Researcher: The target is large ribosomal subunit protein uL23, with this sequence: MMDEINFWDLVDYPVTSEKAVRLIEDENKLVFQLKGLDIWREDVKESFEEEFKVKLDKVNILITRKGAKRAILKLNSEFSAGDIGVKLGII

The starting minibinder is: PSEIEKKIEELEIEIKKTQKDLRIVLAIERELGSSASEELKRRKLSLQRYAMRLLKRLKEAEDELNQ

Predicted starting complex, target first:
Amino acid sequence: MMDEINFWDLVDYPVTSEKAVRLIEDENKLVFQLKGLDIWREDVKESFEEEFKVKLDKVNILITRKGAKRAILKLNSEFSAGDIGVKLGII
Amino acid sequence: PSEIEKKIEELEIEIKKTQKDLRIVLAIERELGSSASEELKRRKLSLQRYAMRLLKRLKEAEDELNQ
């Protein structure tokens, strides 16, 4: 398929744990649970930046103990993770 | 408004309602901390997943309008 991959196809839900909320406030980061293990850092970066019209400084991928992928997105200082959190309804 | 414009309006309304419910659940979860029930956590996750599905549908509808 030559269609553009959109962010909403990659993400299961935004993580709202106490630690994840602190990352929004203290480090300008958002955390998402991804829908599958075949989703890569570059897919997340490109789709998120296009969807929200922002720039990310980095994306880290981790595997939870239950075997799911999570992405930790650090937004460039010109943009606010908190503003996106409001749009997502998590703060 | 066209059929697609009506669908967009309906999706925006449903997203707003869902996010309002999610904010309520998040506020209750924050108040309860470690005392939050598994039922509350499941309700939170259900709302989060529904909101994500609605946002995808909204994106798809907006793309169709612009085509």

Modeller: All structures and changes in binding discussed here are predictions, not measurements.

Researcher: What does L45I, in the binder's second helix, do?

Modeller: The predicted effect is neutral, so the starting design remains the current lead. Leu45 rests against the target's Tyr13, and isoleucine does the same, while the binder's Gln48 gains side contact with target Pro14. Either aliphatic shape seems to suit that ring.

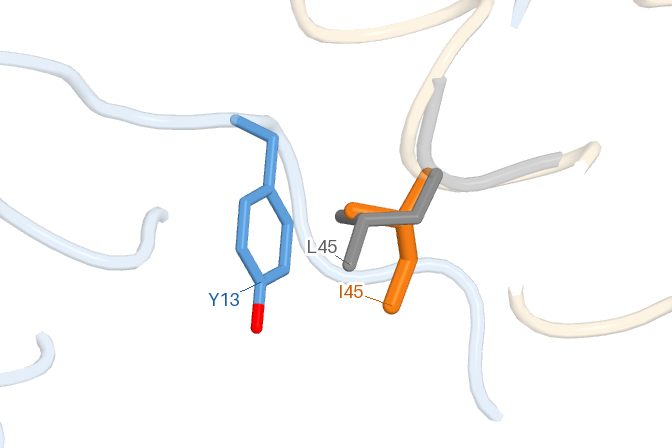
L45I beside target Tyr13, with the old side chain in gray, the new one in orange and target residues in blue. Only one of the repeated predictions is pictured each time, with dashes for its possible hydrogen bonds; the text goes by what most predictions agree on, which may be fewer bonds.

Researcher: What about L22M, R23M and R49Q together?

Modeller: They are strongly disfavored by the calculation, and the binder cannot be placed reliably. Originally, Leu22 grazes the target's Leu88 and Gly89, Arg23 hydrogen-bonds to the backbone of its Val86 and Ile91, and Arg49 forms a salt bridge with its Asp12. Removing both arginines may be costly, but the swaps cannot be judged separately.

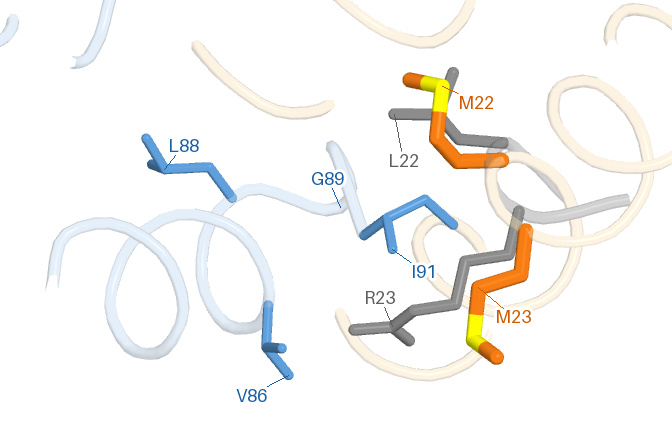
R23M and L22M near target Val86, Leu88, Gly89 and Ile91.

Researcher: And L26F, L45F and Q48H?

Modeller: That combination is expected to hurt, and its placement is uncertain. In the current lead, Leu26 lies against the target's Thr16 and Ile90, Leu45 and Gln48 meet its Tyr13, and Gln48 hydrogen-bonds to its Pro14 backbone. Rigid rings may fit this surface poorly.

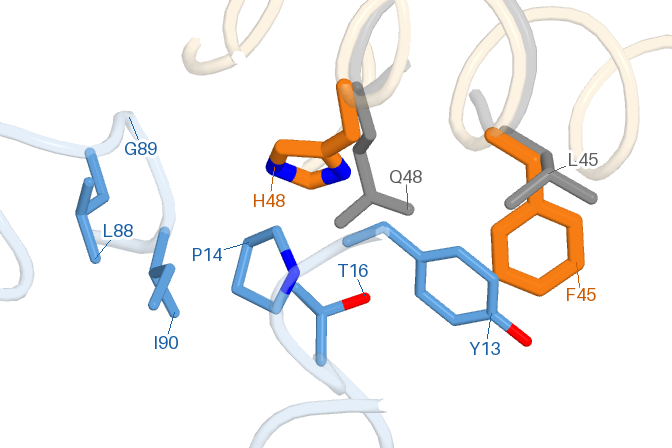
Q48H and L45F near target Tyr13, Pro14, Thr16 and Ile90.

Researcher: How does A51L, on the second helix, fare?

Modeller: The modelled interface improves greatly, making this the current lead. Ala51 makes no lasting contact, whereas leucine reaches the target's Leu88. Burying these hydrophobic side chains together probably outweighs the contacts lost between binder Gln19 and target Gly89, and between binder Met52 and target Val11.

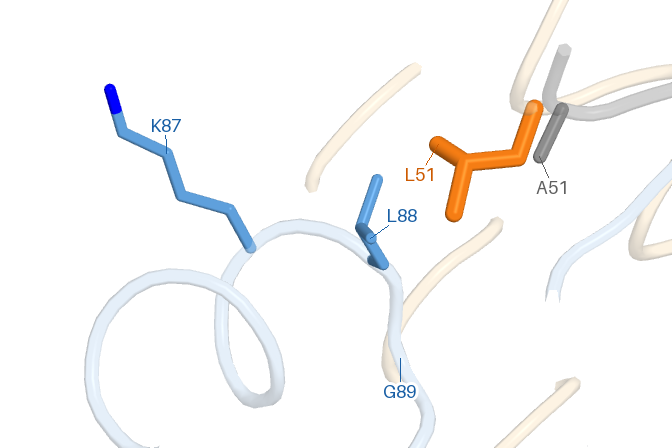
A51L beside target Lys87, Leu88 and Gly89.

Researcher: With Leu51 in place, what do Q19D, R23S and K56Y do?

Modeller: The predicted effect is strongly negative, with no dependable binding arrangement. Gln19 normally hydrogen-bonds to the target's Lys87 backbone, and Arg23 now only skims the region around its Gly89. Lys56 lies along the target's Trp8 and pairs with its Asp9. Aspartate cannot donate glutamine's hydrogen bond and tyrosine lacks lysine's charge, so either loss could contribute.

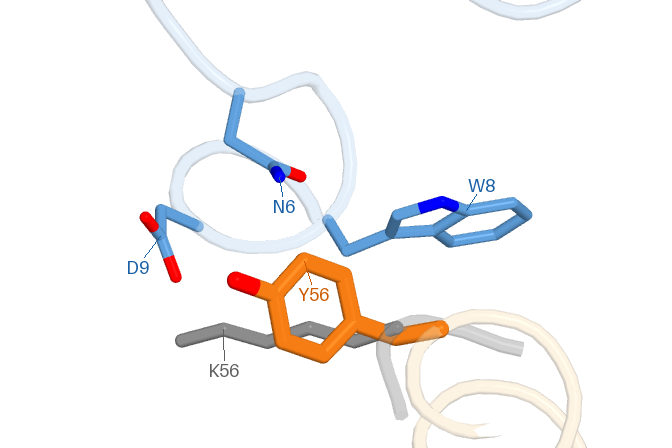
K56Y near target Asn6, Trp8 and Asp9.

Researcher: What happens with R49K?

Modeller: It is computed to be highly unfavorable. Both Arg49 and Lys49 form a salt bridge with the target's Asp12, so the contacts do not explain the drop. Arginine's broad guanidinium group may engage the carboxylate better than lysine's amine.

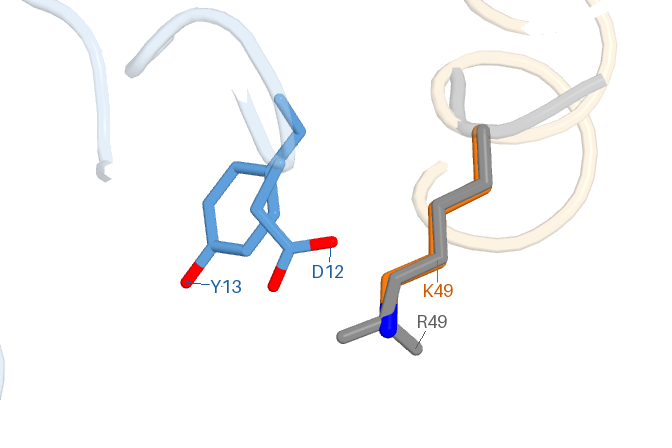
R49K beside target Asp12 and Tyr13.

Researcher: How about K44L, L51E and M52L?

Modeller: The modelled interface deteriorates sharply, leaving the binder's position in doubt. In the current lead, Lys44 only brushes the target's Thr16, Leu51 covers its Leu88, and Met52 fits among its Trp8, Pro14 and Leu88. A charge at 51 and a branched side chain at 52 could each disrupt this hydrophobic cluster.

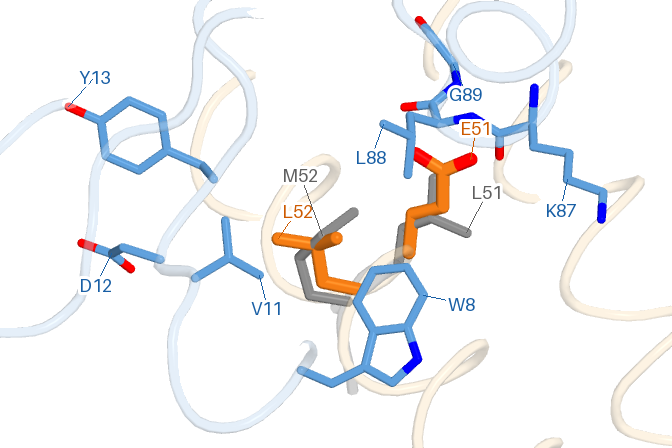
M52L and L51E laid onto the earlier design's pose, near target Trp8, Val11 and Leu88.

Researcher: What does L55M do, further along that helix?

Modeller: It is expected to help, and becomes the current lead. Leucine and methionine both sit against the target's Trp8, so no new partner accounts for the gain. Methionine's flexibility and polarizable sulfur may give a better fit to the indole ring.

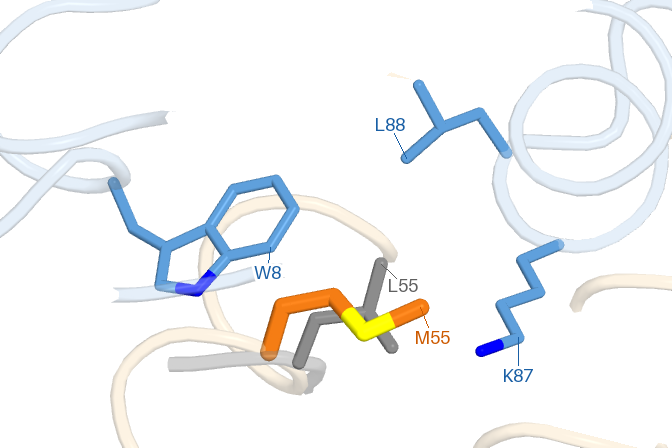
L55M beside target Trp8, Lys87 and Leu88.

Researcher: On that background, what about Q48F?

Modeller: The calculation disfavors it. Phenylalanine reaches the target's Pro14, Thr16, Gly89 and Ile90, but gives up Gln48's contact with Tyr13 and its hydrogen bond to the Pro14 backbone. The binder's Leu22 also loses touch with target Gly89. Broader packing apparently cannot compensate, perhaps because a backbone group is left without its polar partner.

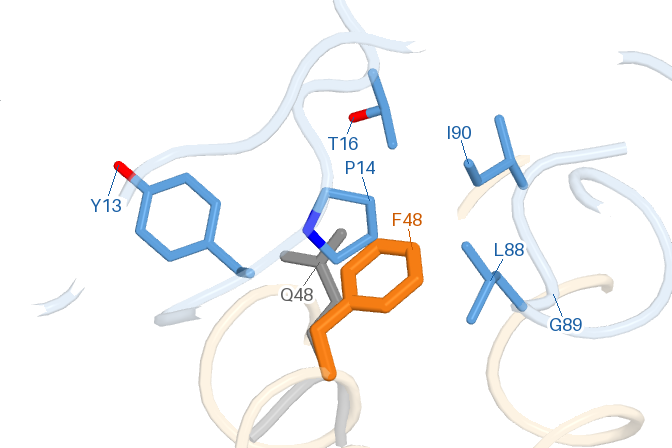
Q48F among target Tyr13, Pro14, Thr16, Gly89 and Ile90.

Researcher: And going back with L51A?

Modeller: The predicted effect is negative, so Leu51 stays. Alanine no longer reaches the target's Leu88, and target Gly89 exchanges its contact with binder Leu22 for one with Gln19. This supports the idea that covering Leu88 matters.

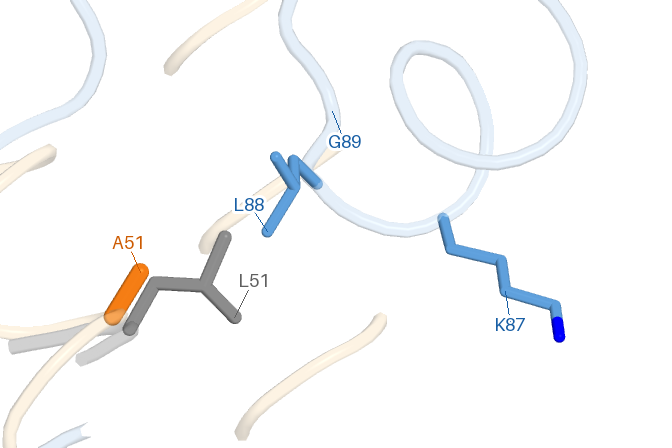
L51A beside target Lys87, Leu88 and Gly89.

Researcher: How does L45Y compare with the current lead?

Modeller: It is computed to be unfavorable. Tyrosine meets the target's Tyr13 just as leucine does, so the cause is not evident from the contacts. Since isoleucine is tolerated, the site may prefer a compact aliphatic group.

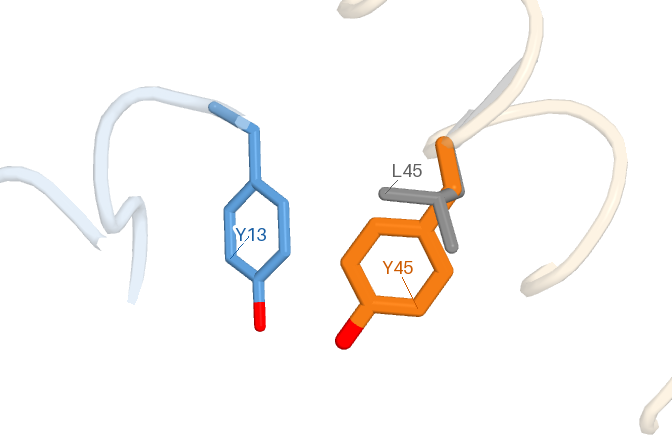
L45Y beside target Tyr13.

Researcher: What about K59R, toward the end of the second helix?

Modeller: The calculation shows essentially no change, and Lys59 is kept. Lysine forms a salt bridge with the target's Glu4, while arginine pairs with the target's Glu51 instead. One ion pair seems about as good as the other.

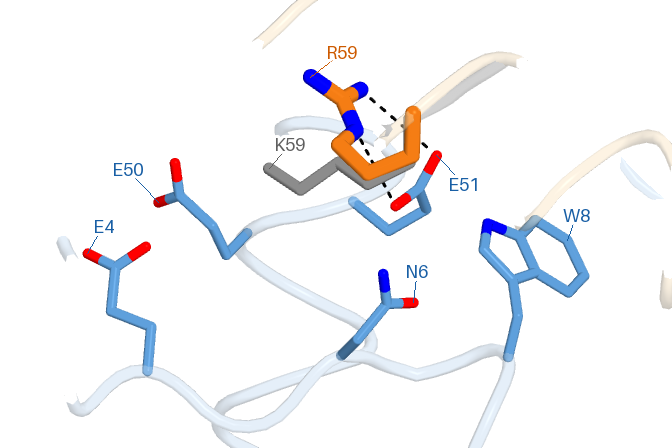
K59R near target Glu4, Trp8, Glu50 and Glu51.

Researcher: And M55W?

Modeller: That swap is expected to hurt. Tryptophan keeps methionine's contact with the target's Trp8 and adds Lys87, while binder Lys59 gains contact with target Asn6 and Trp8. The extra contacts do not account for a decline, though the large ring system may be awkward to accommodate.

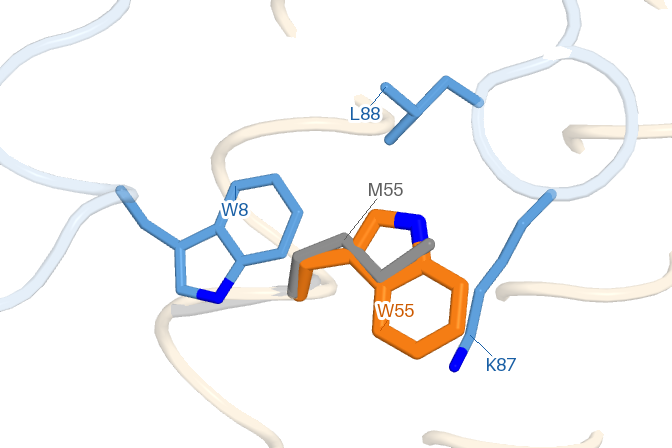
M55W beside target Trp8, Lys87 and Leu88.

Researcher: What comes of R30Y, K44N and K59R?

Modeller: Together they are computed to be very unfavorable. Arg30, on the first helix, hydrogen-bonds to the backbone of the target's Thr16 and Ile90, whereas tyrosine lies against its Glu18 instead. Asn44 loses lysine's faint contact with target Thr16, and Arg59 again switches from target Glu4 to Glu51. Binder Gln48 also lets go of target Tyr13 and Pro14. As K59R alone is neutral, I suspect the lost backbone hydrogen bonds.

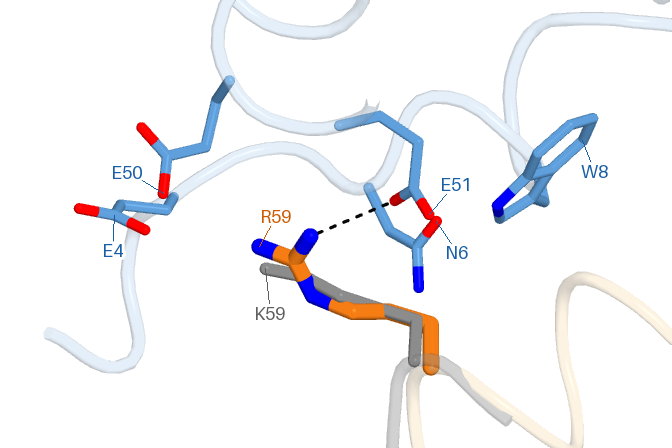
K59R near target Glu4, Glu50 and Glu51.

Researcher: How do I24K, L51I and M55F fare?

Modeller: The modelled interface deteriorates. Position 24 makes no stable contact with either side chain. Phe55 keeps the target's Trp8 and adds its Lys87 and Leu88, but Ile51 only grazes those last residues, where leucine sits firmly against Leu88. Isoleucine's earlier branch may limit its reach, although that swap is not isolated.

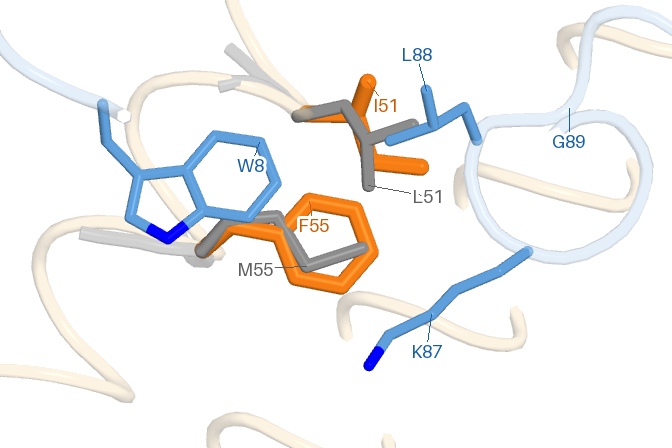
M55F and L51I near target Trp8, Lys87 and Leu88.

Researcher: And R49N, M52L and K59S?

Modeller: They are expected to hurt badly, and no trustworthy complex emerges. The swaps remove the side chains that pair with the target's Asp12 and Glu4, along with the methionine lying against its Trp8, Val11 and Pro14. Losing Arg49 could be enough, given the result with lysine, but the others may contribute.

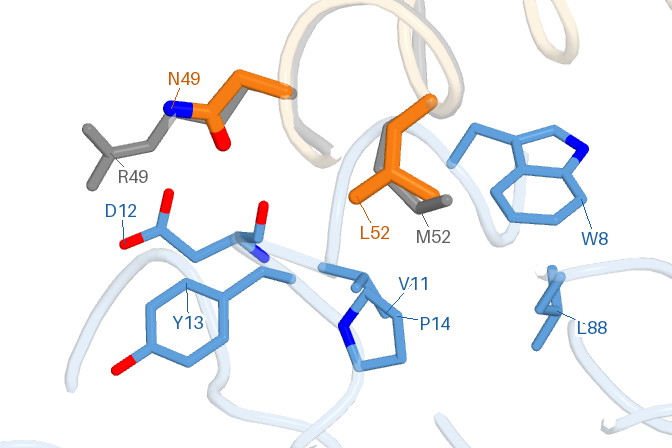
M52L and R49N near target Trp8, Val11, Asp12 and Pro14.

Researcher: What about Q19I, R30L and M55F?

Modeller: The calculation heavily disfavors them, and the binder shifts position. Ile19 and Leu30 cannot make the side-chain hydrogen bonds that Gln19 and Arg30 offer to the target's backbone at Lys87, Thr16 and Ile90. None of the new residues holds a lasting contact, so position 55 leaves target Trp8, and binder Leu51 also leaves target Leu88. Those polar anchors may help hold the binder in register.

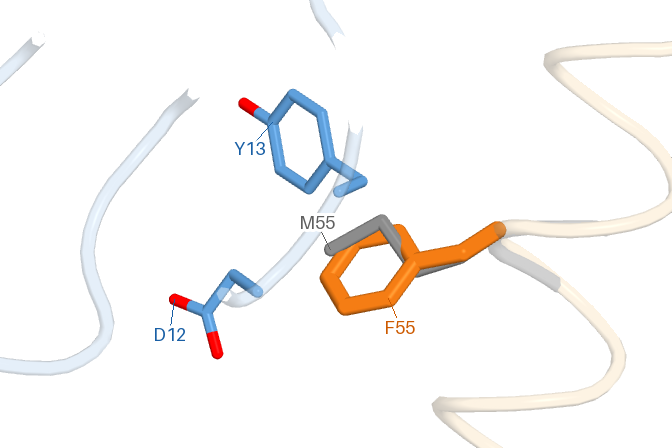
M55F with the old binder laid onto the new pose, near target Asp12 and Tyr13.

Researcher: What do T18A, L22V and M55F do?

Modeller: The predicted effect is positive, and this design becomes the current lead. Neither Thr18 nor Ala18 steadily touches the target. Val22 keeps leucine's contact with target Gly89, and Phe55 keeps methionine's with target Trp8, so the partners leave the gain unexplained. Alanine may stabilize the helix, or the new shapes may fit more snugly. Phe55 also appears in disfavored combinations, so it cannot take the credit alone.

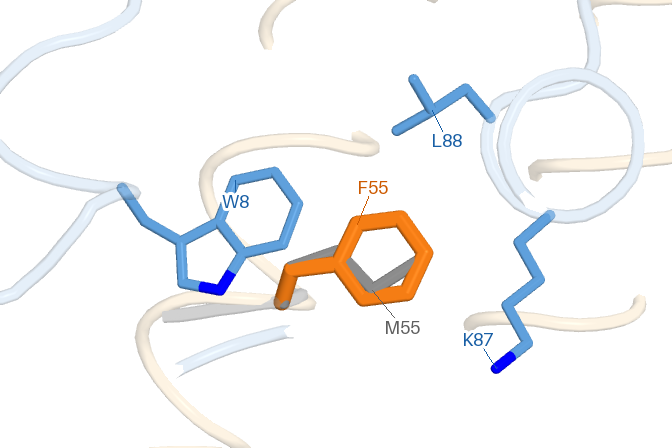
M55F beside target Trp8, Lys87 and Leu88.

Researcher: And R57M on that design?

Modeller: It is expected to hurt considerably, so Arg57 stays. Neither side chain makes stable contact with the target, yet binder Gln48 loses its packing against target Tyr13, and Lys56 its packing against target Asp9. The effect is presumably indirect, perhaps through the binder's charge or helix arrangement.

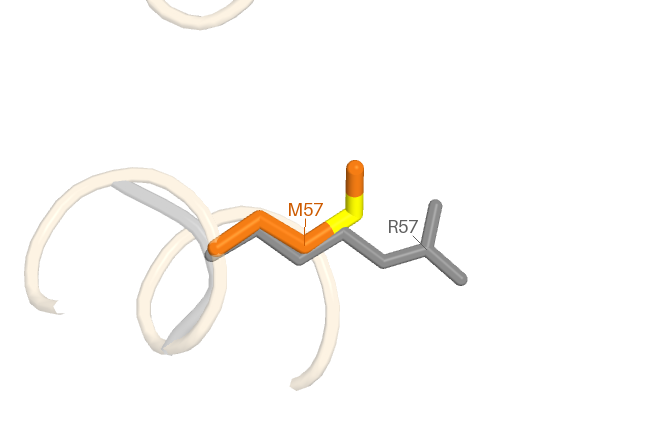
R57M with the old binder laid onto the new pose, and no target residue close enough to be drawn.

Researcher: Which design comes out best overall?

Modeller: The one carrying T18A, L22V, A51L and L55F relative to the start. It is predicted to bind far better, and its modelled interface is confident. Its sequence is: PSEIEKKIEELEIEIKKAQKDVRIVLAIERELGSSASEELKRRKLSLQRYLMRLFKRLKEAEDELNQ

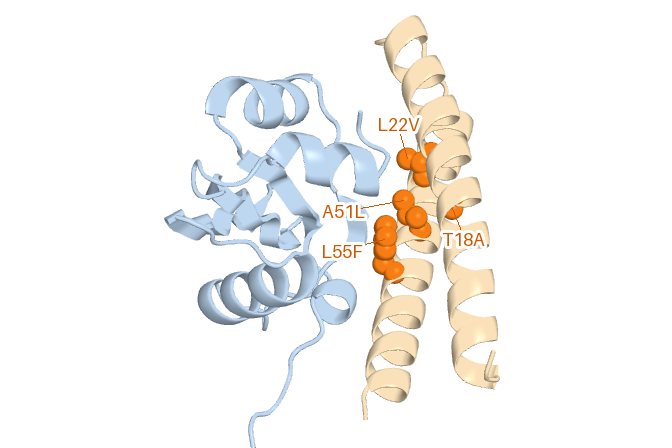
The final complex, with the target in pale blue, the binder in pale orange and side chains that differ from the start as orange spheres.

Researcher: So what does this target want from a binder?

Modeller: The predictions favor a hydrophobic center on the second helix: Leu51 against the target's Leu88, Met52 against its Trp8 and Pro14, and methionine or, in the right company, phenylalanine at 55 against Trp8. Leucine or isoleucine at 45 suits target Tyr13. From the first helix, Val22 and Arg23 meet target Gly89, and Leu26 covers target Thr16 and Ile90.

Around that center, they favor specific polar partners: arginine at 49 for target Asp12, and Gln48 for the target's Pro14 backbone. The best design also keeps Lys56 paired with target Asp9, and Gln19 and Arg30 bonded to the target's backbone at Lys87 and Ile90, though these are only changed in combinations. Position 59 accepts lysine or arginine.

The calculations argue against alanine at 51, tyrosine at 45, phenylalanine at 48, tryptophan at 55, lysine at 49 and methionine at 57. Touching more of the target does not by itself improve predicted binding, and even a residue outside the interface can matter.